Mutational analysis of a minibinder against an Mrr domain protein

The target is a type IV restriction endonuclease Mrr domain-containing protein from a marine sediment metagenome.

Target sequence: MNANRDKGHRFELKIINELKEQGFNAVSSRSESKSMDDKGVDIISDYPFFIQCKNTIRLPEPYKIFMKMPPDKPPIIIWTKNYKEDLVILRKEKSP

Starting binder sequence: DVIFESDDFLIVPKKEFEAAVEAALKLVKFFSNGKSEEAEKLFEELKEEKKTKKNASAKAVILAAALSALENSGRPVSKRLKRLIALFLN

Predicted starting complex, target first:
Amino acid sequence: MNANRDKGHRFELKIINELKEQGFNAVSSRSESKSMDDKGVDIISDYPFFIQCKNTIRLPEPYKIFMKMPPDKPPIIIWTKNYKEDLVILRKEKSP
Amino acid sequence: DVIFESDDFLIVPKKEFEAAVEAALKLVKFFSNGKSEEAEKLFEELKEEKKTKKNASAKAVILAAALSALENSGRPVSKRLKRLIALFLN
């Protein structure tokens, strides 16, 4: 089993459980929707954002990641640097 | 507070993001249920928090994004709530 893949799965499960504790429905795209998984949406939920989970030391590339994700909800990346601190990456909305 | 900011992206602690989303949900719920006193109280708490933080605009940006997301998901977001958020952002 690839240790990086296991790390990513555990972080995804952590986020799923946290969303459930907040009162949202949440399941893994890997088990429930290959289509959404292929687009980079890692969690199927009624949370108001599409979520990709990253457990990496390096900063994710948000432009590339967000370009793949569906437009129906705004996207976010929930990122942790090996469980040291959980961060969220989001687009800035431009003022009219 | 804000970990990283560029022209296009913002990186914030997850706890702060979640707090802003929760506040957005509460505001939408209070306005939908006619609980204007509770909504105004929560909004005043957010304004006081903004005054005390160095990067106060980051919370406003997250709140605006969360409200936009909630509206796109079919939640009713009133014109009054949108105006209050616009004033909060400025």
């Amino acid at each position: 089993m690839n240790a990086n893949r296991d790390k990513g799965h555990r972080f995804e499960l952590k986020i799923i459980n946290e969303l459930k504790e907040q009162g949202f429905n949440a399941v893994s795209s890997r088990s429930e929707s290959k289509s959404m998984d292929d687009k980079g949406v890692d969690i199927i939920s009624d949370y108001p954002f599409f979520i990709q989970c990253k457990n990496t030391i390096r900063l994710p590339e948000p432009y590339k990641i967000f370009m793949k994700m569906p437009p129906d909800k705004p996207p976010i990346i929930i990122w942790t640097k090996n469980y040291k601190e959980d961060l969220v990456i989001l687009r800035k909305e431009k003022s009219p | 507070d804000v970990i990283f900011e560029s022209d296009d992206f913002l990186i914030v602690p997850k706890k702060e993001f979640e707090a802003a989303v929760e506040a957005a949900l509460k505001l939408v719920k209070f306005f939908s249920n006619g609980k204007s006193e509770e909504a105004e109280k929560l909004f005043e708490e957010l304004k006081e928090e903004k005054k005390t933080k160095k990067n106060a605009s980051a919370k406003a940006v997250i709140l605006a994004a969360a409200l936009s997301a909630l509206e796109n998901s079919g939640r009713p977001v009133s014109k009054r709530l949108k105006r209050l958020i616009a004033l909060f952002l400025n």

All structures and binding outcomes described here are computational predictions, not measurements.

The first variant, Glu22Lys/Ser68Asn, leaves predicted binding essentially unaffected. Neither binder position, in helices 1 and 3 respectively, makes a lasting contact with the target before or after mutation, which may explain why even a charge reversal is tolerated. The starting sequence remains the working design.

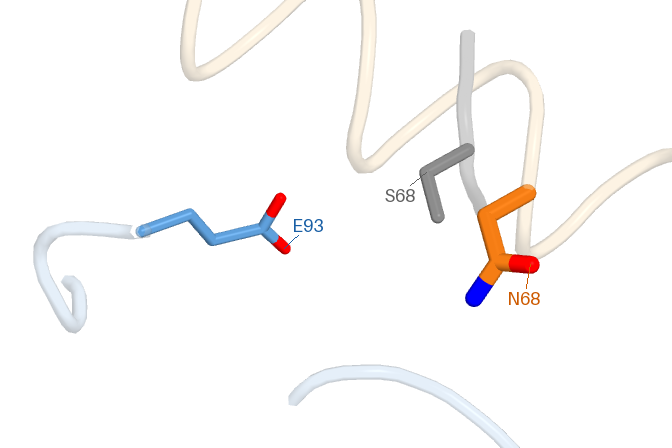
Ser68Asn near target Glu93, with the old side chain in gray, the new one in orange and the target in blue. In every panel, a dashed line is a polar contact in that particular model; a bond that most other predictions lack is treated as absent in the text.

The model estimates that Glu5Arg/Ile11Val does not appreciably change binding, and the pair is not retained. In binder strand 1, Arg5 gives up the salt bridge that glutamate makes with target Lys92, and binder Asp8 loses its bridge to target Lys94. In strand 2, the smaller Val11 still rests against target Leu87 and Ile89. The two salt bridges appear dispensable.

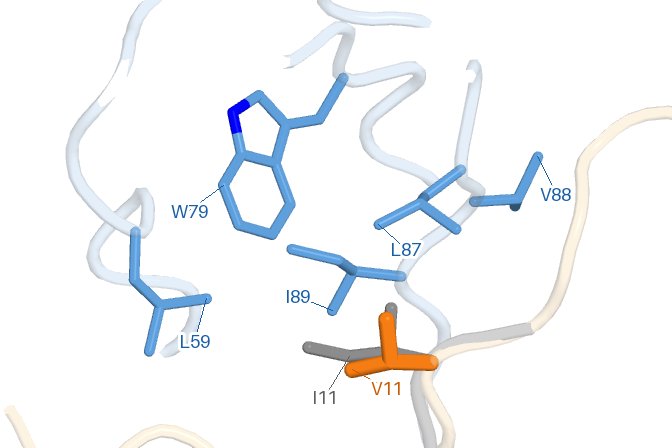
Ile11Val with target Leu59, Trp79, Leu87, Val88 and Ile89.

With Val12Ile/Ala65Arg, the binder is predicted to hold the target more tightly, and this becomes the working design. Ile12 preserves the backbone hydrogen bond from strand 2 to target Val88. In helix 3, where alanine meets only target Phe49, Arg65 also reaches target Pro74 and hydrogen bonds to the backbone of target Arg91. Its long stem and polar tip plausibly account for the gain, although the mutations are not tested separately.

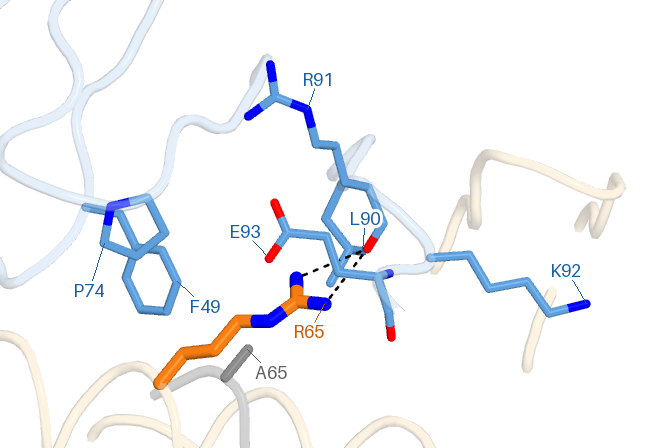
Ala65Arg with target Phe49, Pro74 and Leu90 to Glu93.

For Lys59Leu/Arg80Leu, the result is poorer predicted binding. These positions in helices 3 and 4 engage the target in neither form, yet binder Arg65 loses its hydrogen bond and binder Ala66 parts from target Pro48. Replacing charged residues with hydrophobic ones may shift the helices indirectly.

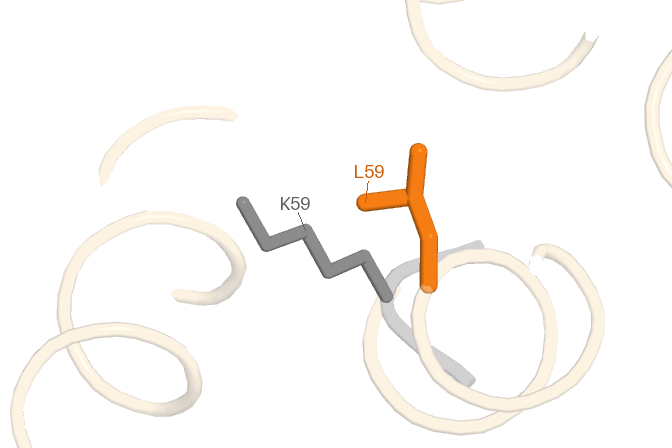
Lys59Leu, with no target residue near enough to be shown.

By the model's estimate, Leu10Ile/Arg65Val diminishes binding. Ile10 in strand 2 keeps leucine's contacts with target Leu90 and Lys92. Val65 touches target Phe49 and Glu93, but no longer reaches target Pro74 or bonds to the Arg91 backbone. A short side chain without a donor cannot replace arginine in that role, though Ile10 may share the blame.

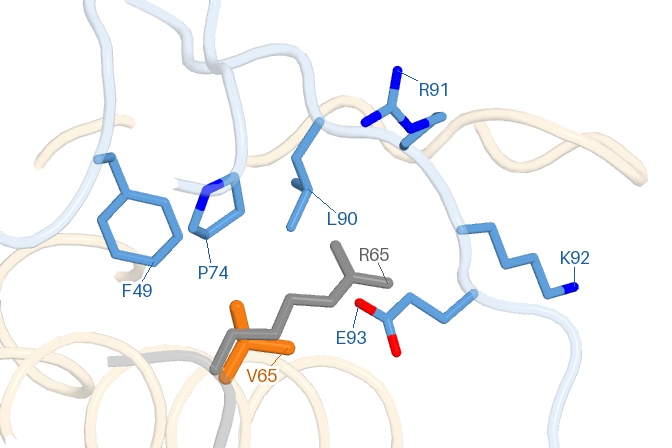
Arg65Val with target Phe49, Pro74 and Leu90 to Glu93.

Next comes Ala69Met/Leu70Gln in helix 3, which is predicted to bind far more loosely than the working design. Met69 stays against target Pro48, whereas Gln70 loses leucine's contact with it, and binder Ala66 separates from target Pro48 and Phe49. Added bulk and polarity together seem to unseat the helix from this nonpolar patch.

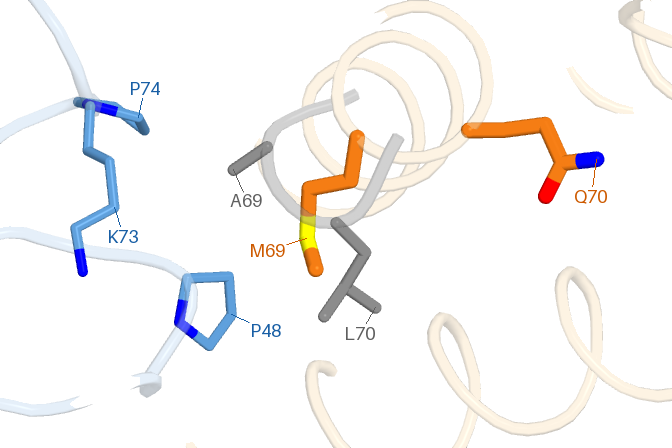
Ala69Met/Leu70Gln with target Pro48, Lys73 and Pro74.

On balance, Phe9Glu/Pro13Lys leaves computed binding unaffected and is not adopted. In strand 2, Phe9 lies against target Pro62, Tyr63, Phe66 and Arg91, of which Glu9 keeps only Pro62. Lys13 forms a salt bridge with target Glu85, which proline merely grazes. Either the effects cancel or the aromatic contacts contribute little.

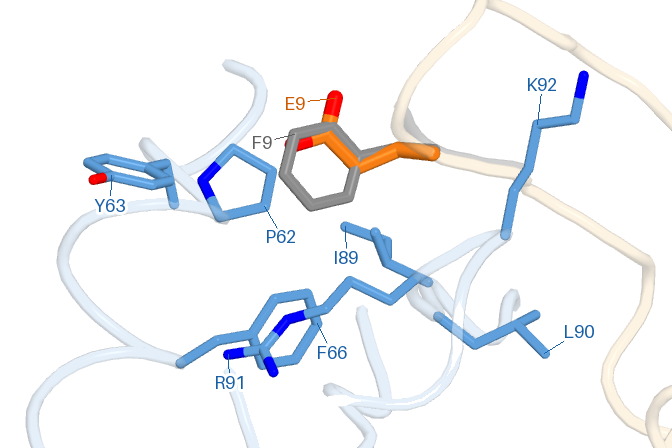
Phe9Glu with target residues including Pro62, Tyr63, Phe66 and Arg91.

The calculation indicates that Leu10Met/Phe17Trp weakens binding. Met10 reproduces leucine's contacts. In helix 1, Trp17 remains against target Phe49, Ile76 and Val88, adds target Leu90, and trades packing against target Tyr47 for a hydrogen bond. However, binder Val21 leaves target Pro48 and Phe49, and binder Glu18 loses its hydrogen bond to target Gln22, suggesting that the larger ring displaces the helix.

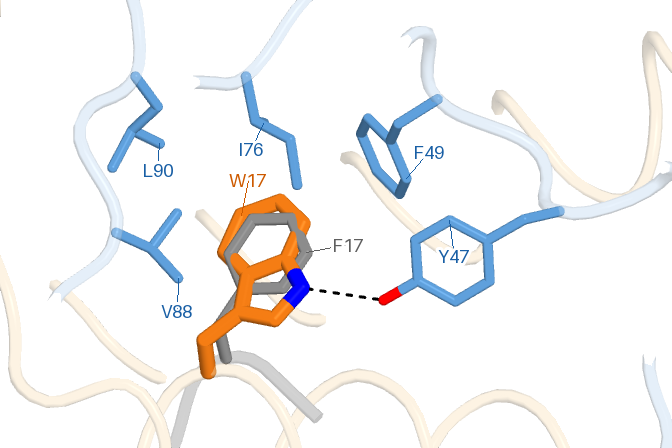
Phe17Trp with target Tyr47, Phe49, Ile76, Val88 and Leu90.

The Phe9Val/Leu70Arg variant is modelled as a looser binder than the working design. Val9 retains target Pro62 and Tyr63 but not Phe66 or Arg91. Arg70 loses target Pro48, as does binder Ala66. Since a greater loss of contact at position 9 is tolerated in Phe9Glu/Pro13Lys, the charge replacing Leu70 is the likelier cause.

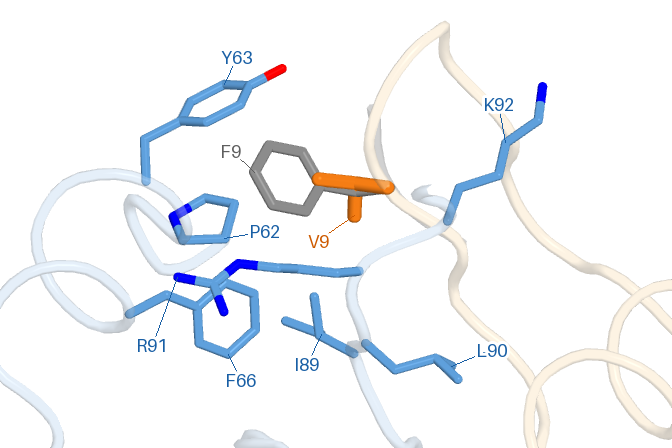
Phe9Val with target residues including Pro62, Tyr63, Phe66 and Arg91.

The net effect of Ile3Val/Arg65Glu is poorer predicted binding. Position 3 in strand 1 only brushes the target in either form. Glu65 keeps target Phe49 but loses Pro74, and its carboxylate cannot donate a hydrogen bond to the backbone of target Arg91. This again points to a specific role for arginine.

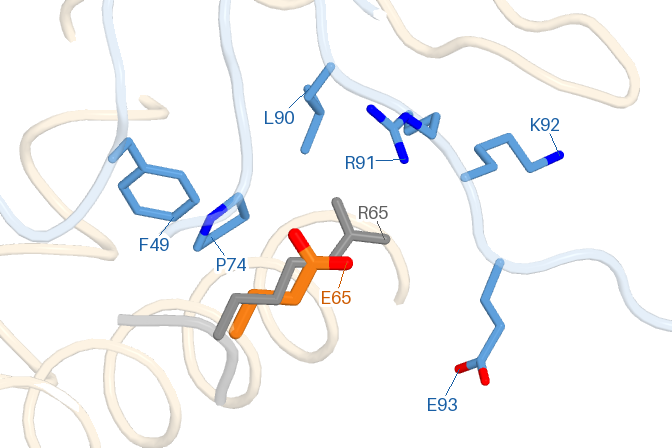
Arg65Glu with target Phe49, Pro74 and Leu90 to Glu93.

The model finds that Asp8Trp/Val21Met reduces binding. Trp8, in a loop, keeps the backbone hydrogen bond to target Lys92 and gains nothing from its ring. Met21 in helix 1 retains target Tyr47 and Pro48 but loses Phe49, while binder Glu18 and Ala66 lose their hydrogen bond and packing, respectively. Methionine may be too long for the space that valine fills.

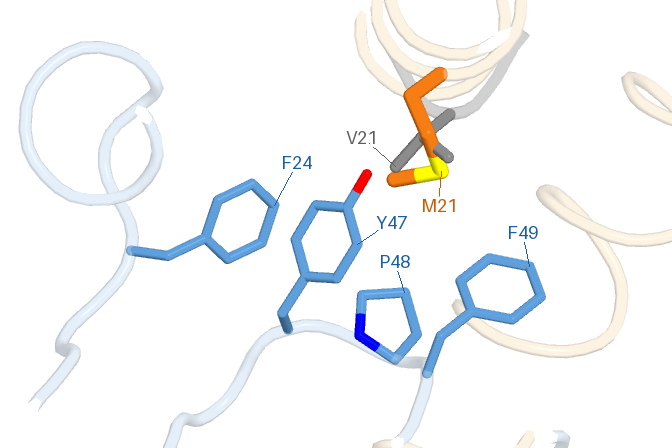
Val21Met with target Phe24, Tyr47, Pro48 and Phe49.

When Ala69Leu/Leu70Phe is evaluated, predicted binding is looser than that of the working design. Both residues still meet target Pro48, and Leu69 adds target Pro74, but binder Val21 loses target Phe49. Hydrophobicity alone thus seems insufficient on this face of helix 3, where size probably matters too.

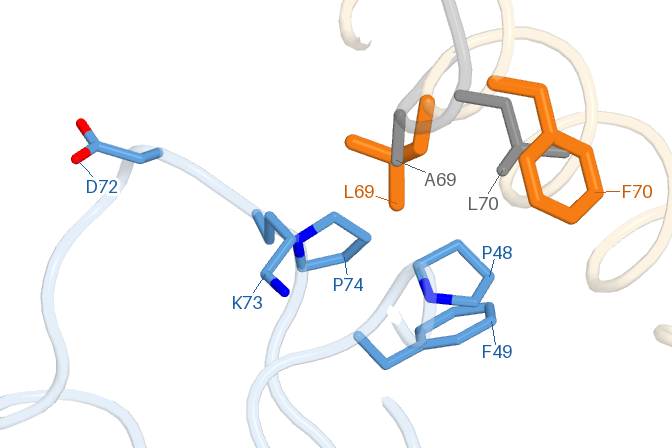
Ala69Leu/Leu70Phe with target Pro48, Phe49 and Asp72 to Pro74.

For Phe9Lys/Lys50Leu, the outcome is improved predicted binding, and the variant becomes the working design. Of phenylalanine's partners, Lys9 keeps only target Pro62, and position 50 in helix 2 has no stable target contact before or after. The contacts do not explain the gain, and neither mutation can be credited alone.

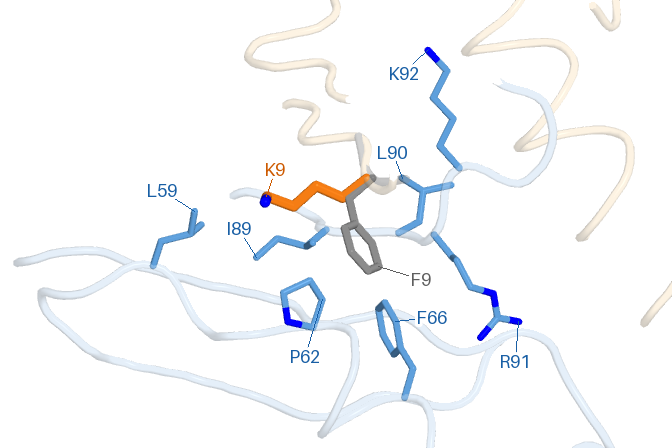
Phe9Lys with target residues including Leu59, Pro62, Phe66 and Arg91.

According to the model, Pro13Arg/Ser68Leu greatly diminishes binding. Arg13 adds a salt bridge to proline's contact with target Glu85, but the adjacent binder Lys14 loses target Ile78. Leu68, like serine, makes no persistent contact. Proline's rigidity may help to place Lys14, although the earlier tolerance of lysine at position 13 makes this uncertain, and Leu68 may contribute.

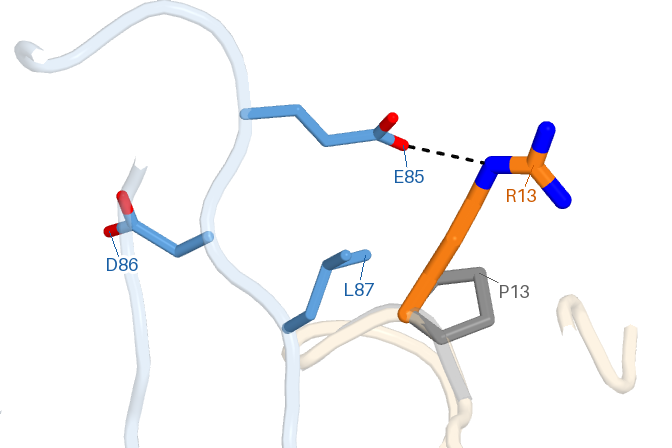
Pro13Arg with target Glu85, Asp86 and Leu87.

Introducing Leu10Ile/Lys51Arg gives a binder expected to be looser than the working design. Ile10 preserves the backbone hydrogen bond to target Leu90 and the packing against target Leu90 and Lys92, while position 51 in helix 2 stays out of the interface. The contacts offer no explanation.

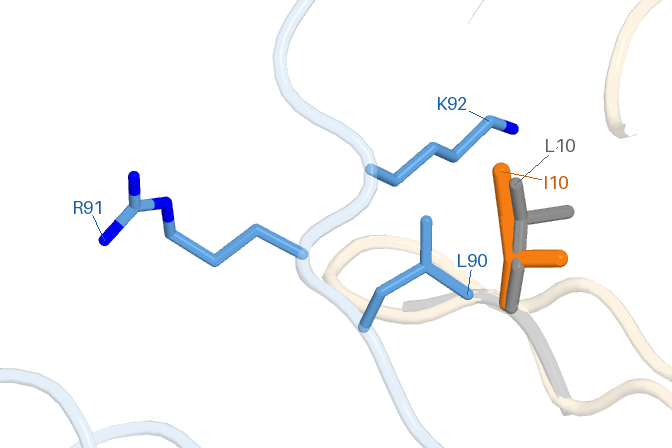
Leu10Ile with target Leu90, Arg91 and Lys92.

The verdict on Pro13Arg/Ala60Val is poorer computed binding. Arg13 again pairs with target Glu85 as binder Lys14 loses target Ile78, and position 60 in helix 3 has no stable target contact in either form. The recurrence beside a different mutation casts suspicion on Arg13, despite its favorable charge.

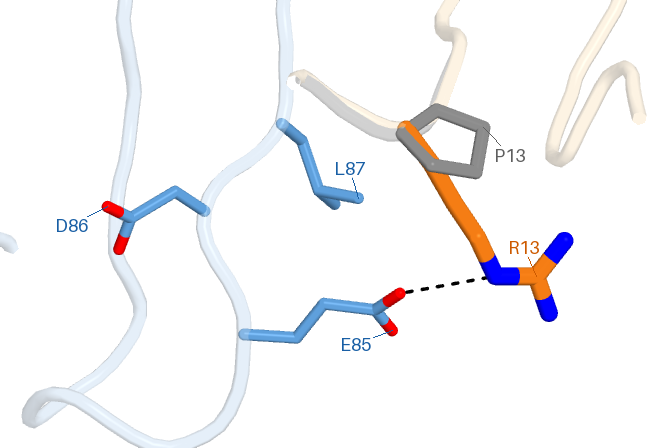
Pro13Arg beside target Glu85, Asp86 and Leu87.

The model suggests that Ile3Leu/Leu63Lys makes little difference to binding, so the working design stands. Leu3 settles against target Leu87, which isoleucine only skims, and position 63 in helix 3 remains unengaged. Binder Ile62 gains target Phe49 and Leu90, and binder Arg75 pairs with target Asp46, but binder Arg65 loses target Pro74. The added contacts bring no net benefit.

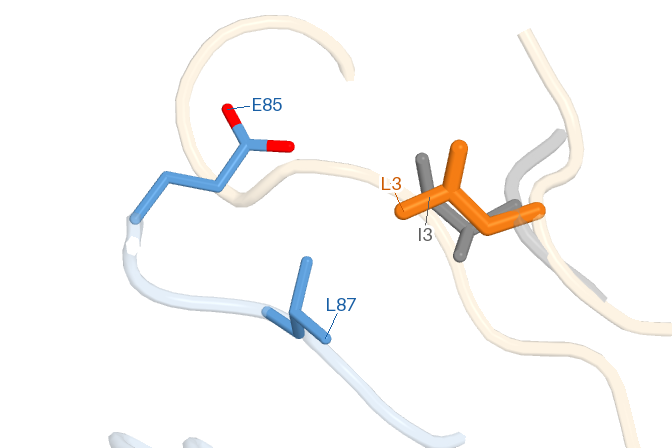
Ile3Leu with target Glu85 and Leu87.

With Leu10Ile/Ala60Val, the binder is predicted to be looser than the working design. Ile10 again keeps its contacts with target Leu90 and Lys92, and Val60 makes none. Branching close to the backbone might be unfavorable at either site, but both mutations occur in other weakened variants and neither is isolated.

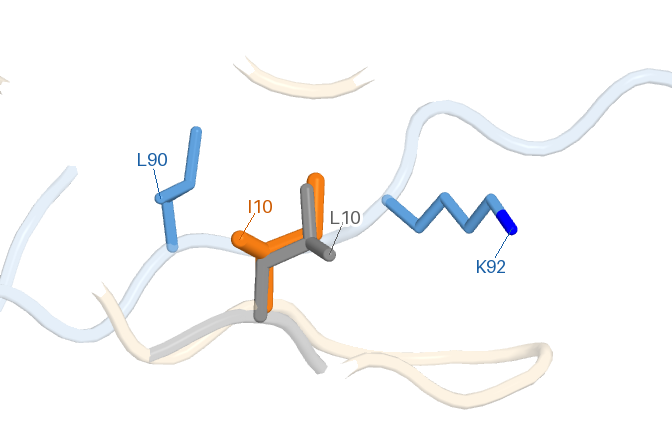
Leu10Ile with target Leu90 and Lys92.

The best design overall is Phe9Lys/Val12Ile/Lys50Leu/Ala65Arg, which has a confidently modelled interface and is predicted to bind far better than the starting sequence.

Final binder sequence: DVIFESDDKLIIPKKEFEAAVEAALKLVKFFSNGKSEEAEKLFEELKEELKTKKNASAKAVILARALSALENSGRPVSKRLKRLIALFLN

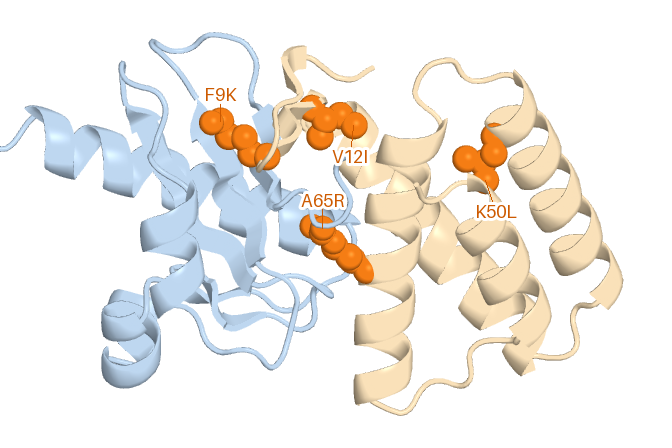
The final complex, with the target in pale blue, the binder in pale orange and the mutated side chains as orange spheres.

Against this target, the predictions favor a binder that pairs with an exposed strand and covers the neighboring hydrophobic patch. Binder residues 8, 10, 12 and 14 form backbone hydrogen bonds with target Lys92, Leu90, Val88 and Asp86, and binder Lys14 supplies a positive charge for target Glu18 and Asp86. Along this segment, leucine is preferred at position 10, either isoleucine or valine serves at 11, proline is a safe choice at 13, and position 9 need not be aromatic. The patch around target Tyr47, Pro48 and Phe49 is best matched by nonpolar binder residues of the original size: Phe17, Val21, Ala66, Ala69 and Leu70. At binder position 65, the predictions favor arginine, which can both lie along target Phe49 and Pro74 and donate a hydrogen bond to the target backbone.

Variants fare worse when they enlarge binder residues 17, 21 or 69, replace Leu10, Arg65 or Leu70, or place arginine at 13, although each of these inferences rests on paired mutations. A new salt bridge or an extra contact does not reliably improve predicted binding, particularly when the existing packing is disturbed.